A glutamate on a helix, beside an exposed β-strand, is the most distinctive residue of this site on NADPH-dependent 7-cyano-7-deazaguanine reductase from Deltaproteobacteria. The binder is an 82-residue miniprotein. All structures are computed, and the effect of each mutation is inferred from those models rather than measured.

Target sequence: MANDLPEKHGTKLIAEAKLEPIEFKYQDPPSLIYFTCPEGTSLCPRSGFPDFWTAHIWYVPQKYLVELKSLKIYINKFRNESHYHEELAHLILRDLVEVLRPHYLKIVMDYTRRGNIQTDVIVERFEPSYQGPRAPEWKVRYDFR

Starting binder: GRTLEISLTRDEERNIAIVDYTFTEELGPNEILILKIRVVIDLSEFPPDVSDETLLLTARERVLAAGQGSIFPADSERVIIH

In silico complex, binder last:
């Protein structure tokens, strides 16, 4: 199940109101756009402790860009929400696809290492027969302390 | 499908073993999930002749303890020892 919202009108309206599209005028040639959203946080469903992450977002817009202030607010909302790592990556992908309807979207959730385990979650979606630019292959980052 | 690649690398300079998991799941015809997990094992916790099999088992147990065992029931699996 790709989208399992617990209560629809309140949660969905907040998410939609927070991510705002901007009409994109320059669609040819296609542009690959890259953002980082550092200092993301959400709660671990098993422990209740915070997870810390950087979201890396690449997309090729069709008709819409994402308005950056709304993206920042949207990302910060997760600080009080419990999400498994894969679930959160997929949720962000789906919300961005719904608002932007891009030709291509890739998200990497680069979780801050806890103990001796590093986890990266990658979700990638493209329109059928997509032949445009793509994000580079993601390599796991290693900052050993 | 769901595929799992497991690689083991020993780094003698740092006295560690690194076990990398790459789990790939196609969520639809144009949507892919990849989960990359790296487990770093301090070899000082083990005898100097510890086997690759013991290191792979140790890494698996740590992934399970971290609640990330959903990667293990894969349709295909490949293990690479470097």
């Amino acid at each position: 199940m790709a989208n399992d919202l617990p209560e629809k009108h309140g949660t969905k309206l907040i998410a939609e109101a927070k991510l705002e599209p901007i009409e994109f005028k320059y669609q040819d040639p296609p542009s690959l756009i890259y953002f980082t959203c550092p200092e993301g946080t959400s709660l671990c469903p098993r422990s209740g402790f915070p997870d810390f992450w950087t979201a890396h977002i690449w997309y090729v817009p069709q008709k819409y860009l994402v308005e950056l202030k709304s993206l920042k607010i949207y990302i910060n909302k997760f600080r009080n929400e419990s999400h498994y790592h894969e679930e959160l990556a997929h949720l962000i992908l789906r919300d961005l696809v719904e608002v932007l309807r891009p030709h291509y979207l890739k998200i990497v959730m680069d979780y801050t290492r806890r103990g001796n385990i590093q986890t990266d979650v990658i979700v990638e979606r493209f329109e059928p027969s997509y032949q445009g630019p793509r994000a580079p292959e993601w390599k796991v980052r290693y900052d050993f302390r | 499908g769901r595929t799992l690649e497991i690689s083991l690398t020993r780094d003698e300079e740092r006295n560690i073993a690194i076990v990398d998991y790459t789990f790939t799941e196609e969520l639809g015809p144009n949507e892919i999930l990849i989960l990359k997990i790296r487990v770093v094992i301090d070899l000082s916790e083990f005898p100097p002749d510890v086997s690759d099999e013991t290191l792979l088992l140790t890494a698996r147990e740590r992934v399970l303890a971290a609640g990330q065992g959903s990667i293990f029931p894969a349709d295909s699996e490949r293990v690479i020892i470097h």

The binder's third strand pairs through backbone hydrogen bonds with the target segment from Asn116 to Phe126. Its side chains reach the target helix carrying that glutamate, Glu86, and a target loop running from Val140 to Phe144. Each trial modifies the reference, the best design so far, which is initially the starting binder. Mutations are always in the binder, and residues numbered above 82 are always the target's.

## Trial 1: N30Q, R38L, V40P

Binder residues Asn30, Arg38 and Val40 form backbone hydrogen bonds with target Phe126, Gln118 and Asn116, and rest against Phe126, Tyr142 and Phe144, respectively. Following these mutations, the binder is predicted to bind much less tightly. No reliable complex emerges. Proline lacks the amide hydrogen used in strand pairing, making V40P a plausible cause, though it is not tested alone.

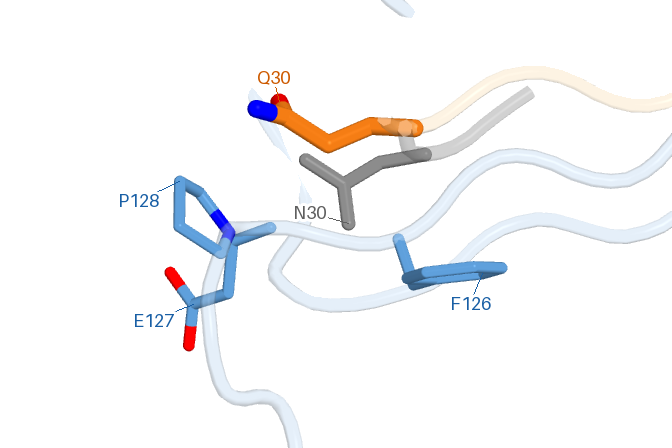
N30Q near target Phe126, Glu127 and Pro128, with the old side chain in gray, the new one in orange and target residues in blue. Only one of the repeated predictions is pictured each time, with dashes for its possible hydrogen bonds; the discussion ignores those that don't recur across predictions.

## Trial 2: D20S

Asp20, on the binder's second strand, has no persistent contact with the target. If it is changed to serine, the binder is expected to bind far less strongly. Ser20 makes no lasting contact either, so the interface does not explain the loss. An effect on the binder's own sheet is possible.

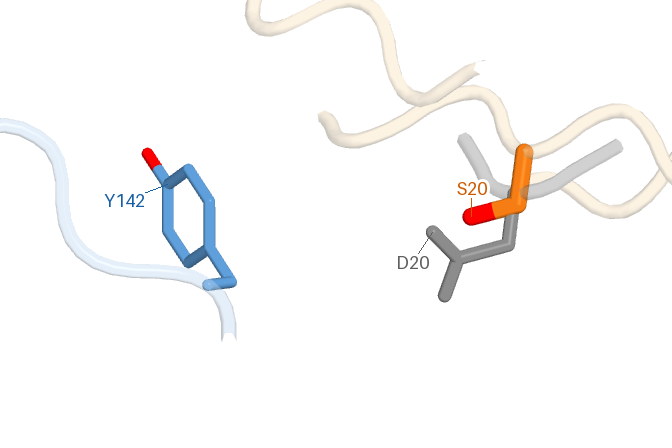
D20S shown with target Tyr142.

## Trial 3: P29H, E31K, R62K

Binder Glu31 hydrogen-bonds to target His90, lies against Leu93 and forms a salt bridge with Arg125, while Pro29 and Arg62 only graze Phe126 and Ile117. The mutations render the binder less potent in the prediction. Lys31 retains His90 and Leu93 but loses Arg125, and the other two positions remain marginal. Placing a positive charge beside that arginine is the likeliest cost.

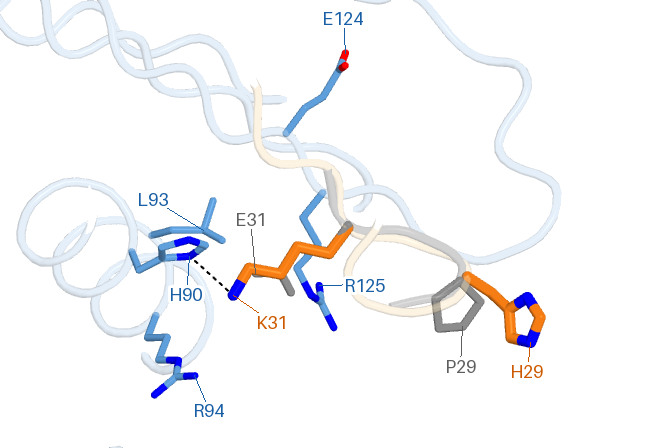
E31K and P29H with target His90, Leu93, Arg94, Glu124 and Arg125.

## Trial 4: E31D, V40L, Q68G

In the reference, Glu31 bridges to target Arg125, Val40 contacts Asn116 and Phe144, and Gln68 hydrogen-bonds to Thr119. The substitutions sharply reduce predicted affinity, and the model cannot place the binder with confidence. Aspartate may be too short to span His90 and Arg125, and leucine favors strands less than valine does, but the effects cannot be separated.

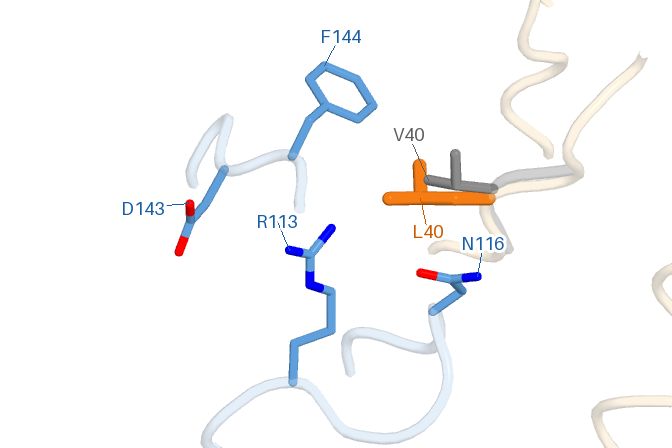
V40L with target Arg113, Asn116, Asp143 and Phe144.

## Trial 5: E31F, V39W, Q68L

These mutations replace Glu31 and Gln68, polar partners of target His90 and Thr119, and Val39, which brushes Asn116 and Ile117. When they are introduced into the reference, computed binding declines steeply. The binding mode is again unresolved. Losing the polar interactions or accommodating a bulky tryptophan could each contribute.

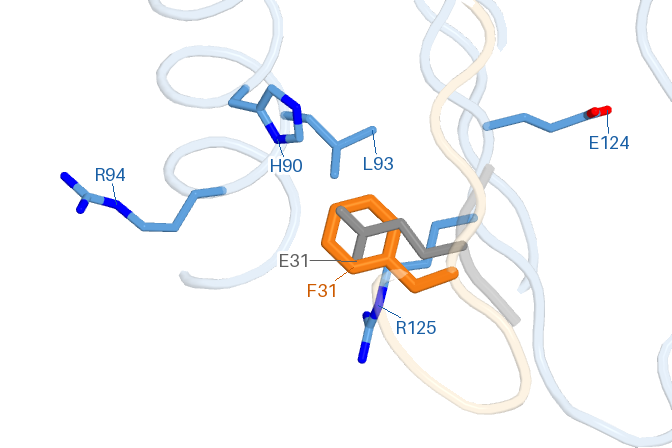
E31F with target His90, Leu93, Arg94, Glu124 and Arg125.

## Trial 6: N30R, L35F, K36T, A66P

Binder Asn30 pairs with target Phe126, Leu35 sits against Glu86 and Val121, and Ala66 skims Ile117. Lys36 pairs with Asp120 and lies across Ile122 and Val140. After these changes, the binder is expected to bind far more weakly. There is no dependable pose to inspect, though proline at position 66 may distort the binder's helix.

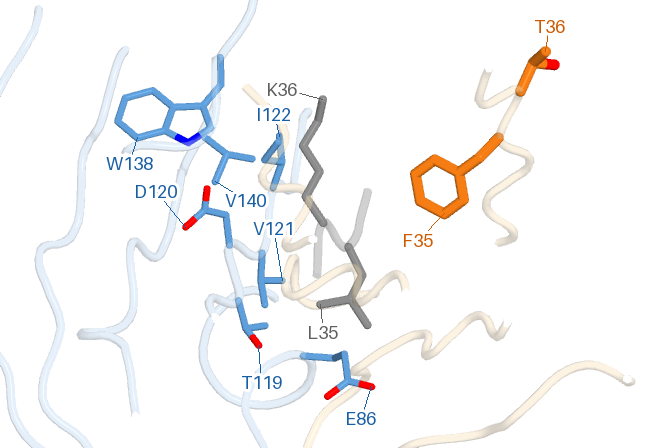
K36T and L35F laid onto the reference pose, with target Glu86, Asp120, Val121, Ile122 and Val140.

## Trial 7: L27F, L35F, R38N, Q68E

Binder Leu27 only just reaches target His90, Leu35 contacts Glu86 and Val121, Arg38 contacts Gln118 and Tyr142, and Gln68 bonds to Thr119. Edited in this way, the binder is predicted to bind about as strongly as the reference, which is retained.

Phe27 settles against His90, and Phe35 extends to Thr119. Asn38 keeps the strand pairing and adds Val140 and a hydrogen bond to Arg113, while Glu68 switches to His85. The added contacts bring no net gain, but they show that phenylalanine can be accommodated at position 35.

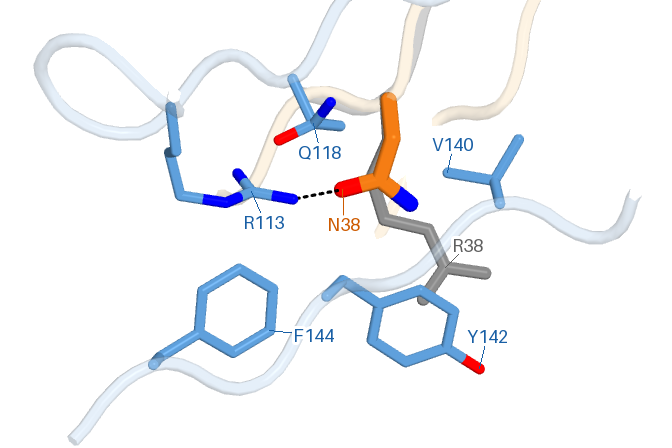
R38N with target Arg113, Gln118, Val140, Tyr142 and Phe144.

## Trial 8: N30H

Asn30, in the loop before the binder's pairing strand, rests on target Phe126 and bonds to its backbone. N30H renders the binder less potent in the model. The pose shifts and the backbone bond disappears, leaving His30 only loosely near Phe126, Glu127 and Pro128. The ring may fit this loop poorly, and new packing by binder Ile32 and Leu33 does not compensate.

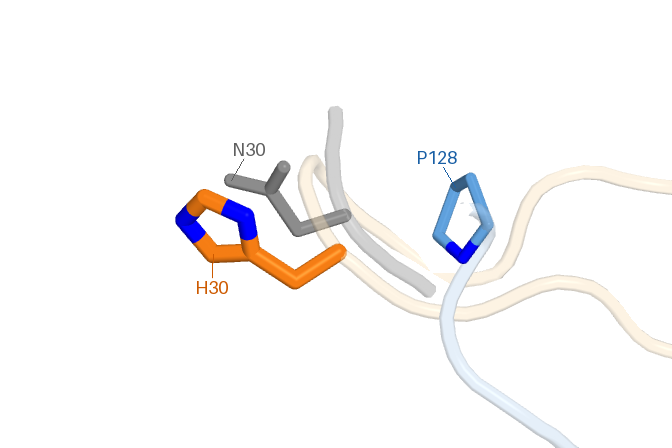
N30H near target Pro128, with the old binder laid onto the new pose.

## Trial 9: L33M

Leu33, on the pairing strand, lightly touches target Val121, Ile122 and Val123. The L33M substitution is roughly neutral for predicted affinity and is not kept. Met33 packs against Glu86, His90 and Val123, suggesting that either nonpolar side chain serves in the space between the target's helix and strand.

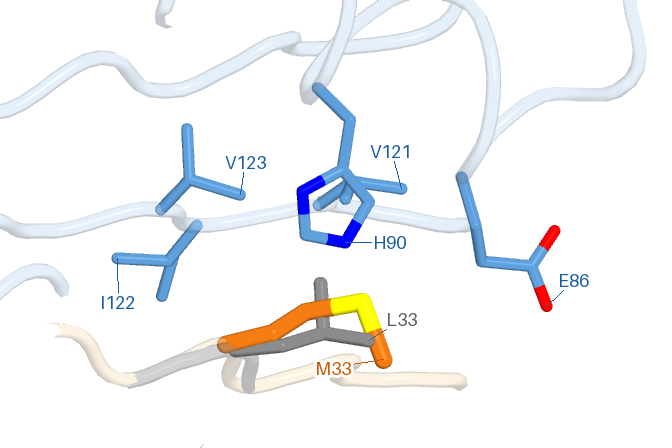
L33M with target Glu86, His90, Val121, Ile122 and Val123.

## Trial 10: N30V, I34F, K36H, G67Q

Binder Asn30, Ile34 and Lys36 pair with target Phe126, Ile122 and Asp120, and Gly67 sits at the fringe of target Arg46. When the four mutations are introduced, modelled binding declines greatly. The strand pairing survives, but the pose moves, Gln67 lies near His85 and Thr119, and binder Gln68 trades its Thr119 bond for packing on Tyr84. Added bulk may drive the shift, although the contacts identify no single cause.

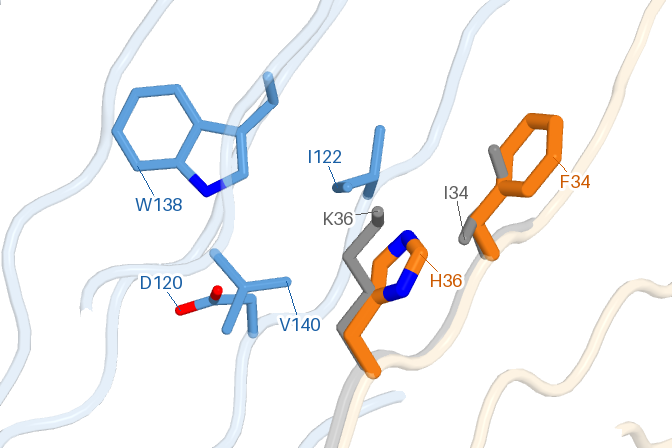
K36H and I34F with target Asp120, Ile122, Trp138 and Val140.

## Trial 11: L35K

Leu35, midway along the pairing strand, lies against target Val121 and the acidic Glu86. Following L35K, the binder is predicted to bind more tightly, and this variant becomes the reference.

Lys35 packs on Glu86, Thr119 and Val121 and forms a salt bridge with Glu86. Its hydrocarbon stem appears to replace leucine's packing, while its amine supplies a complementary charge that leucine and phenylalanine lack. The gain comes despite the loss of binder Gln68's bond to Thr119.

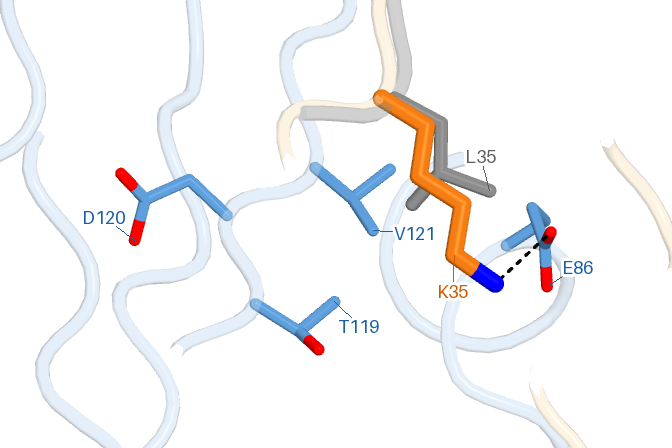
L35K with target Glu86, Thr119, Asp120 and Val121.

## Trial 12: L33N

In the new reference, Leu33 rests on target Glu86 and Val123. If it becomes asparagine, the binder is expected to bind much less strongly. Asn33 packs only on His90, and binder Ser70 loses its hydrogen bond to Glu86. Given that methionine is tolerated, a short polar side chain probably fails to fill this space and cover Val123.

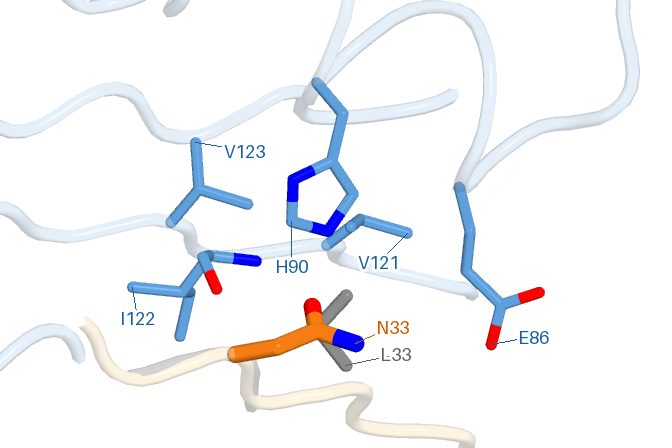
L33N with target Glu86, His90, Val121, Ile122 and Val123.

## Trial 13: N30G, L57E, A66D

Asn30 bonds to the backbone of target Phe126 and now packs on both Phe126 and Pro128. On the binder's helix, Ala66 grazes Ile117 and Leu57 has no stable target contact. The mutations render the binder more potent in the prediction, and all three are carried forward.

Asp66 forms a salt bridge with Arg114 and packs on Ile117, while Glu57 stays clear of the target. Gly30 keeps the backbone bond without side-chain packing. Elsewhere in the binder, Gln68 regains Thr119 and Lys36 loses a bond to the Trp138 backbone. The new charge pair and a more flexible loop are both plausible contributors, but neither is isolated.

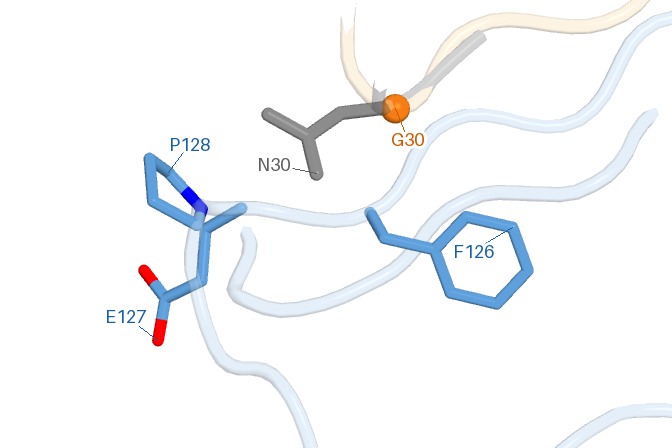
N30G with target Phe126, Glu127 and Pro128.

## Trial 14: E5V, E25V, I32V, K36I

Binder Glu5 and Glu25 lie outside the interface. Ile32 pairs with target Glu124, and Lys36 pairs with Asp120 while touching Ile122 and Val140. The substitutions enhance predicted affinity, and the variant becomes the reference.

Both backbone pairings persist, Ile36 keeps Val140 but not Ile122, and Val5 and Val25 remain out of contact. The contacts do not account for the gain. All four new residues are β-branched and lie in strands, so together they may stabilize the binder's sheet.

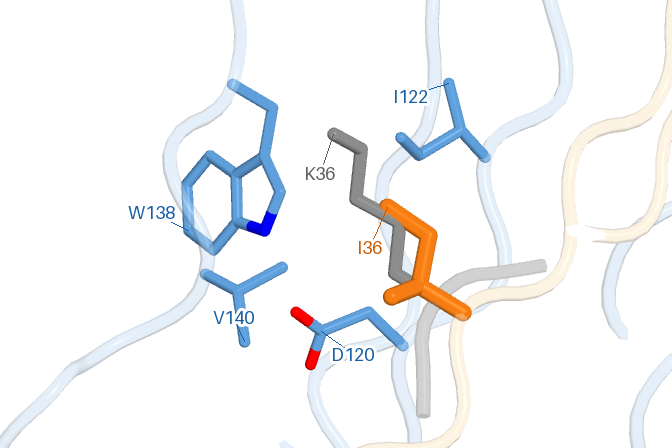
K36I with target Asp120, Ile122, Trp138 and Val140.

## Trial 15: R14S, L27K, E31F, R38E

Here binder Arg14 rests on target Phe144, Leu27 rests on His90, and Glu31 holds His90 and Arg125. Arg38 pairs with Gln118, touches Val140 and bonds to the Arg141 backbone. When these mutations enter the reference, computed binding declines.

Ser14 and Lys27 make only glancing contacts. Phe31 packs on His90 and Leu93 without the hydrogen bond or salt bridge, and Glu38 gains Tyr142 but loses the Arg141 bond. The decline may reflect several of these losses together.

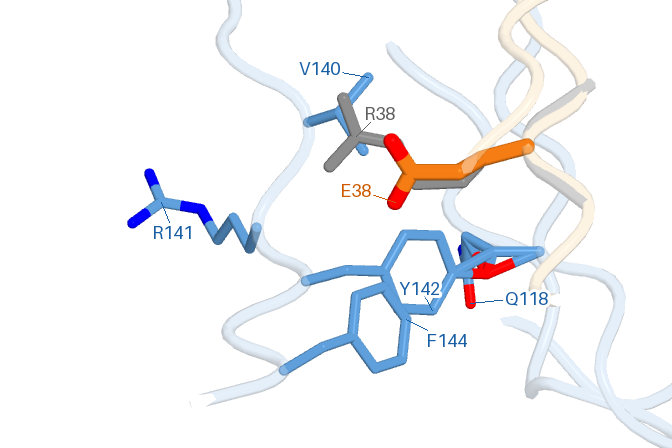
R38E with target Gln118, Val140, Arg141, Tyr142 and Phe144.

## Trial 16: V39Q, D42W, L64D

Binder Val39 brushes target Asn116 and Ile117, Asp42 brushes Arg145, and Leu64 has no lasting target contact. With these mutations, the binder is predicted to bind less tightly. The new residues remain peripheral or out of contact. Binder Arg38 loses its Arg141 bond, although Lys35 gains one to His85 and Ser70 one to Glu86. These mixed changes leave the result unexplained, and polar residues at positions 39 and 64 may instead weaken the binder's fold.

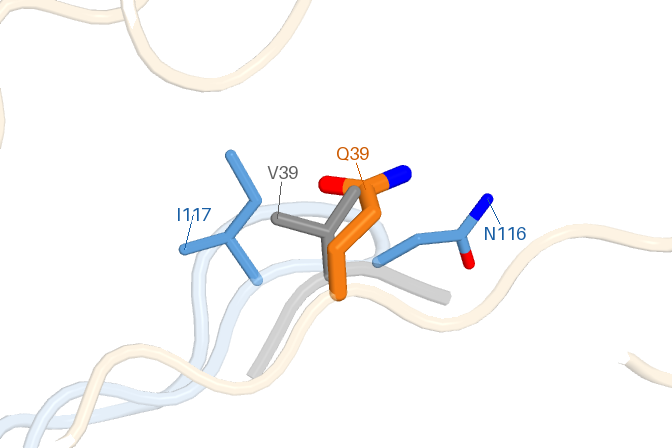
V39Q with target Asn116 and Ile117.

## Trial 17: D42E

Asp42, on the far end of the pairing strand, makes slight contact with target Arg145. If it is lengthened to glutamate, the binder is expected to bind about as strongly, and the reference stands. Glu42 only skims Asn116, consistent with a peripheral position where either acid serves.

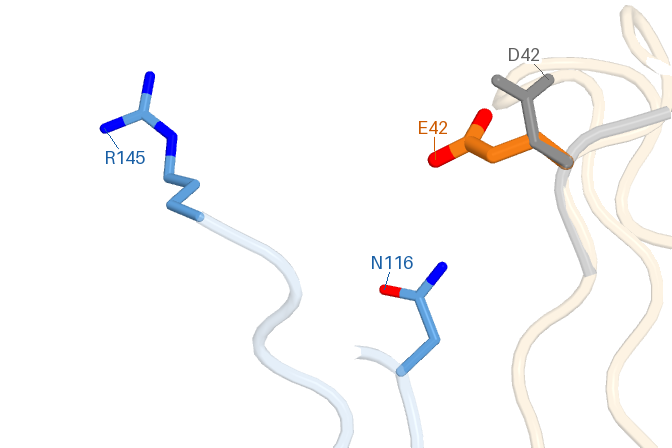
D42E with target Asn116 and Arg145.

## Final design and requirements of the site

The best design is that of trial 14, which carries E5V, E25V, N30G, I32V, L35K, K36I, L57E and A66D. Its modelled interface is confident, and its predicted binding is far better than that of the starting binder.

Final binder: GRTLVISLTRDEERNIAIVDYTFTVELGPGEVLIKIIRVVIDLSEFPPDVSDETLLETARERVLADGQGSIFPADSERVIIH

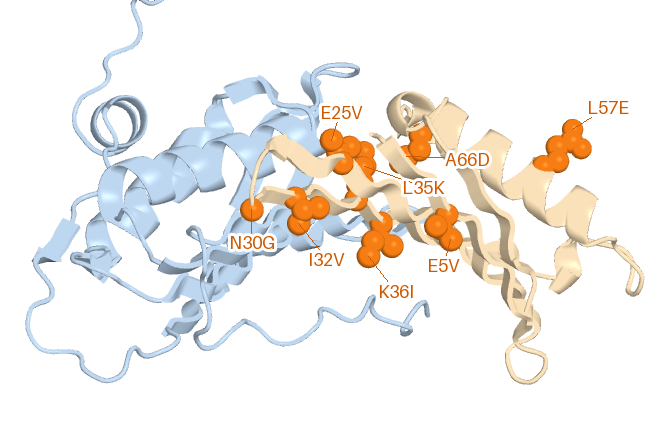
The final complex, with the target in pale blue, the binder in pale orange and side chains that differ from the start as orange spheres.

The predictions favor a binder whose even-numbered positions from 30 to 40 pair with the target backbone from Phe126 to Asn116. The best design uses glycine at 30, valine or isoleucine at 32, 34, 36 and 40, and arginine at 38 to reach the Arg141 backbone.

Toward the target helix, single mutations support lysine at 35 to pair with Glu86, and leucine or methionine at 33 to cover Val123. Combined mutations give less direct support for glutamate at 31, facing His90 and Arg125, and aspartate at 66, facing Arg114.

The models argue against a short polar residue at 33, histidine at 30 and serine in place of Asp20, even though Asp20 has no steady target contact. Replacing Glu31 or Val40, or placing proline in the pairing strand or the helix, also accompanies weaker predicted binding, though always alongside other mutations.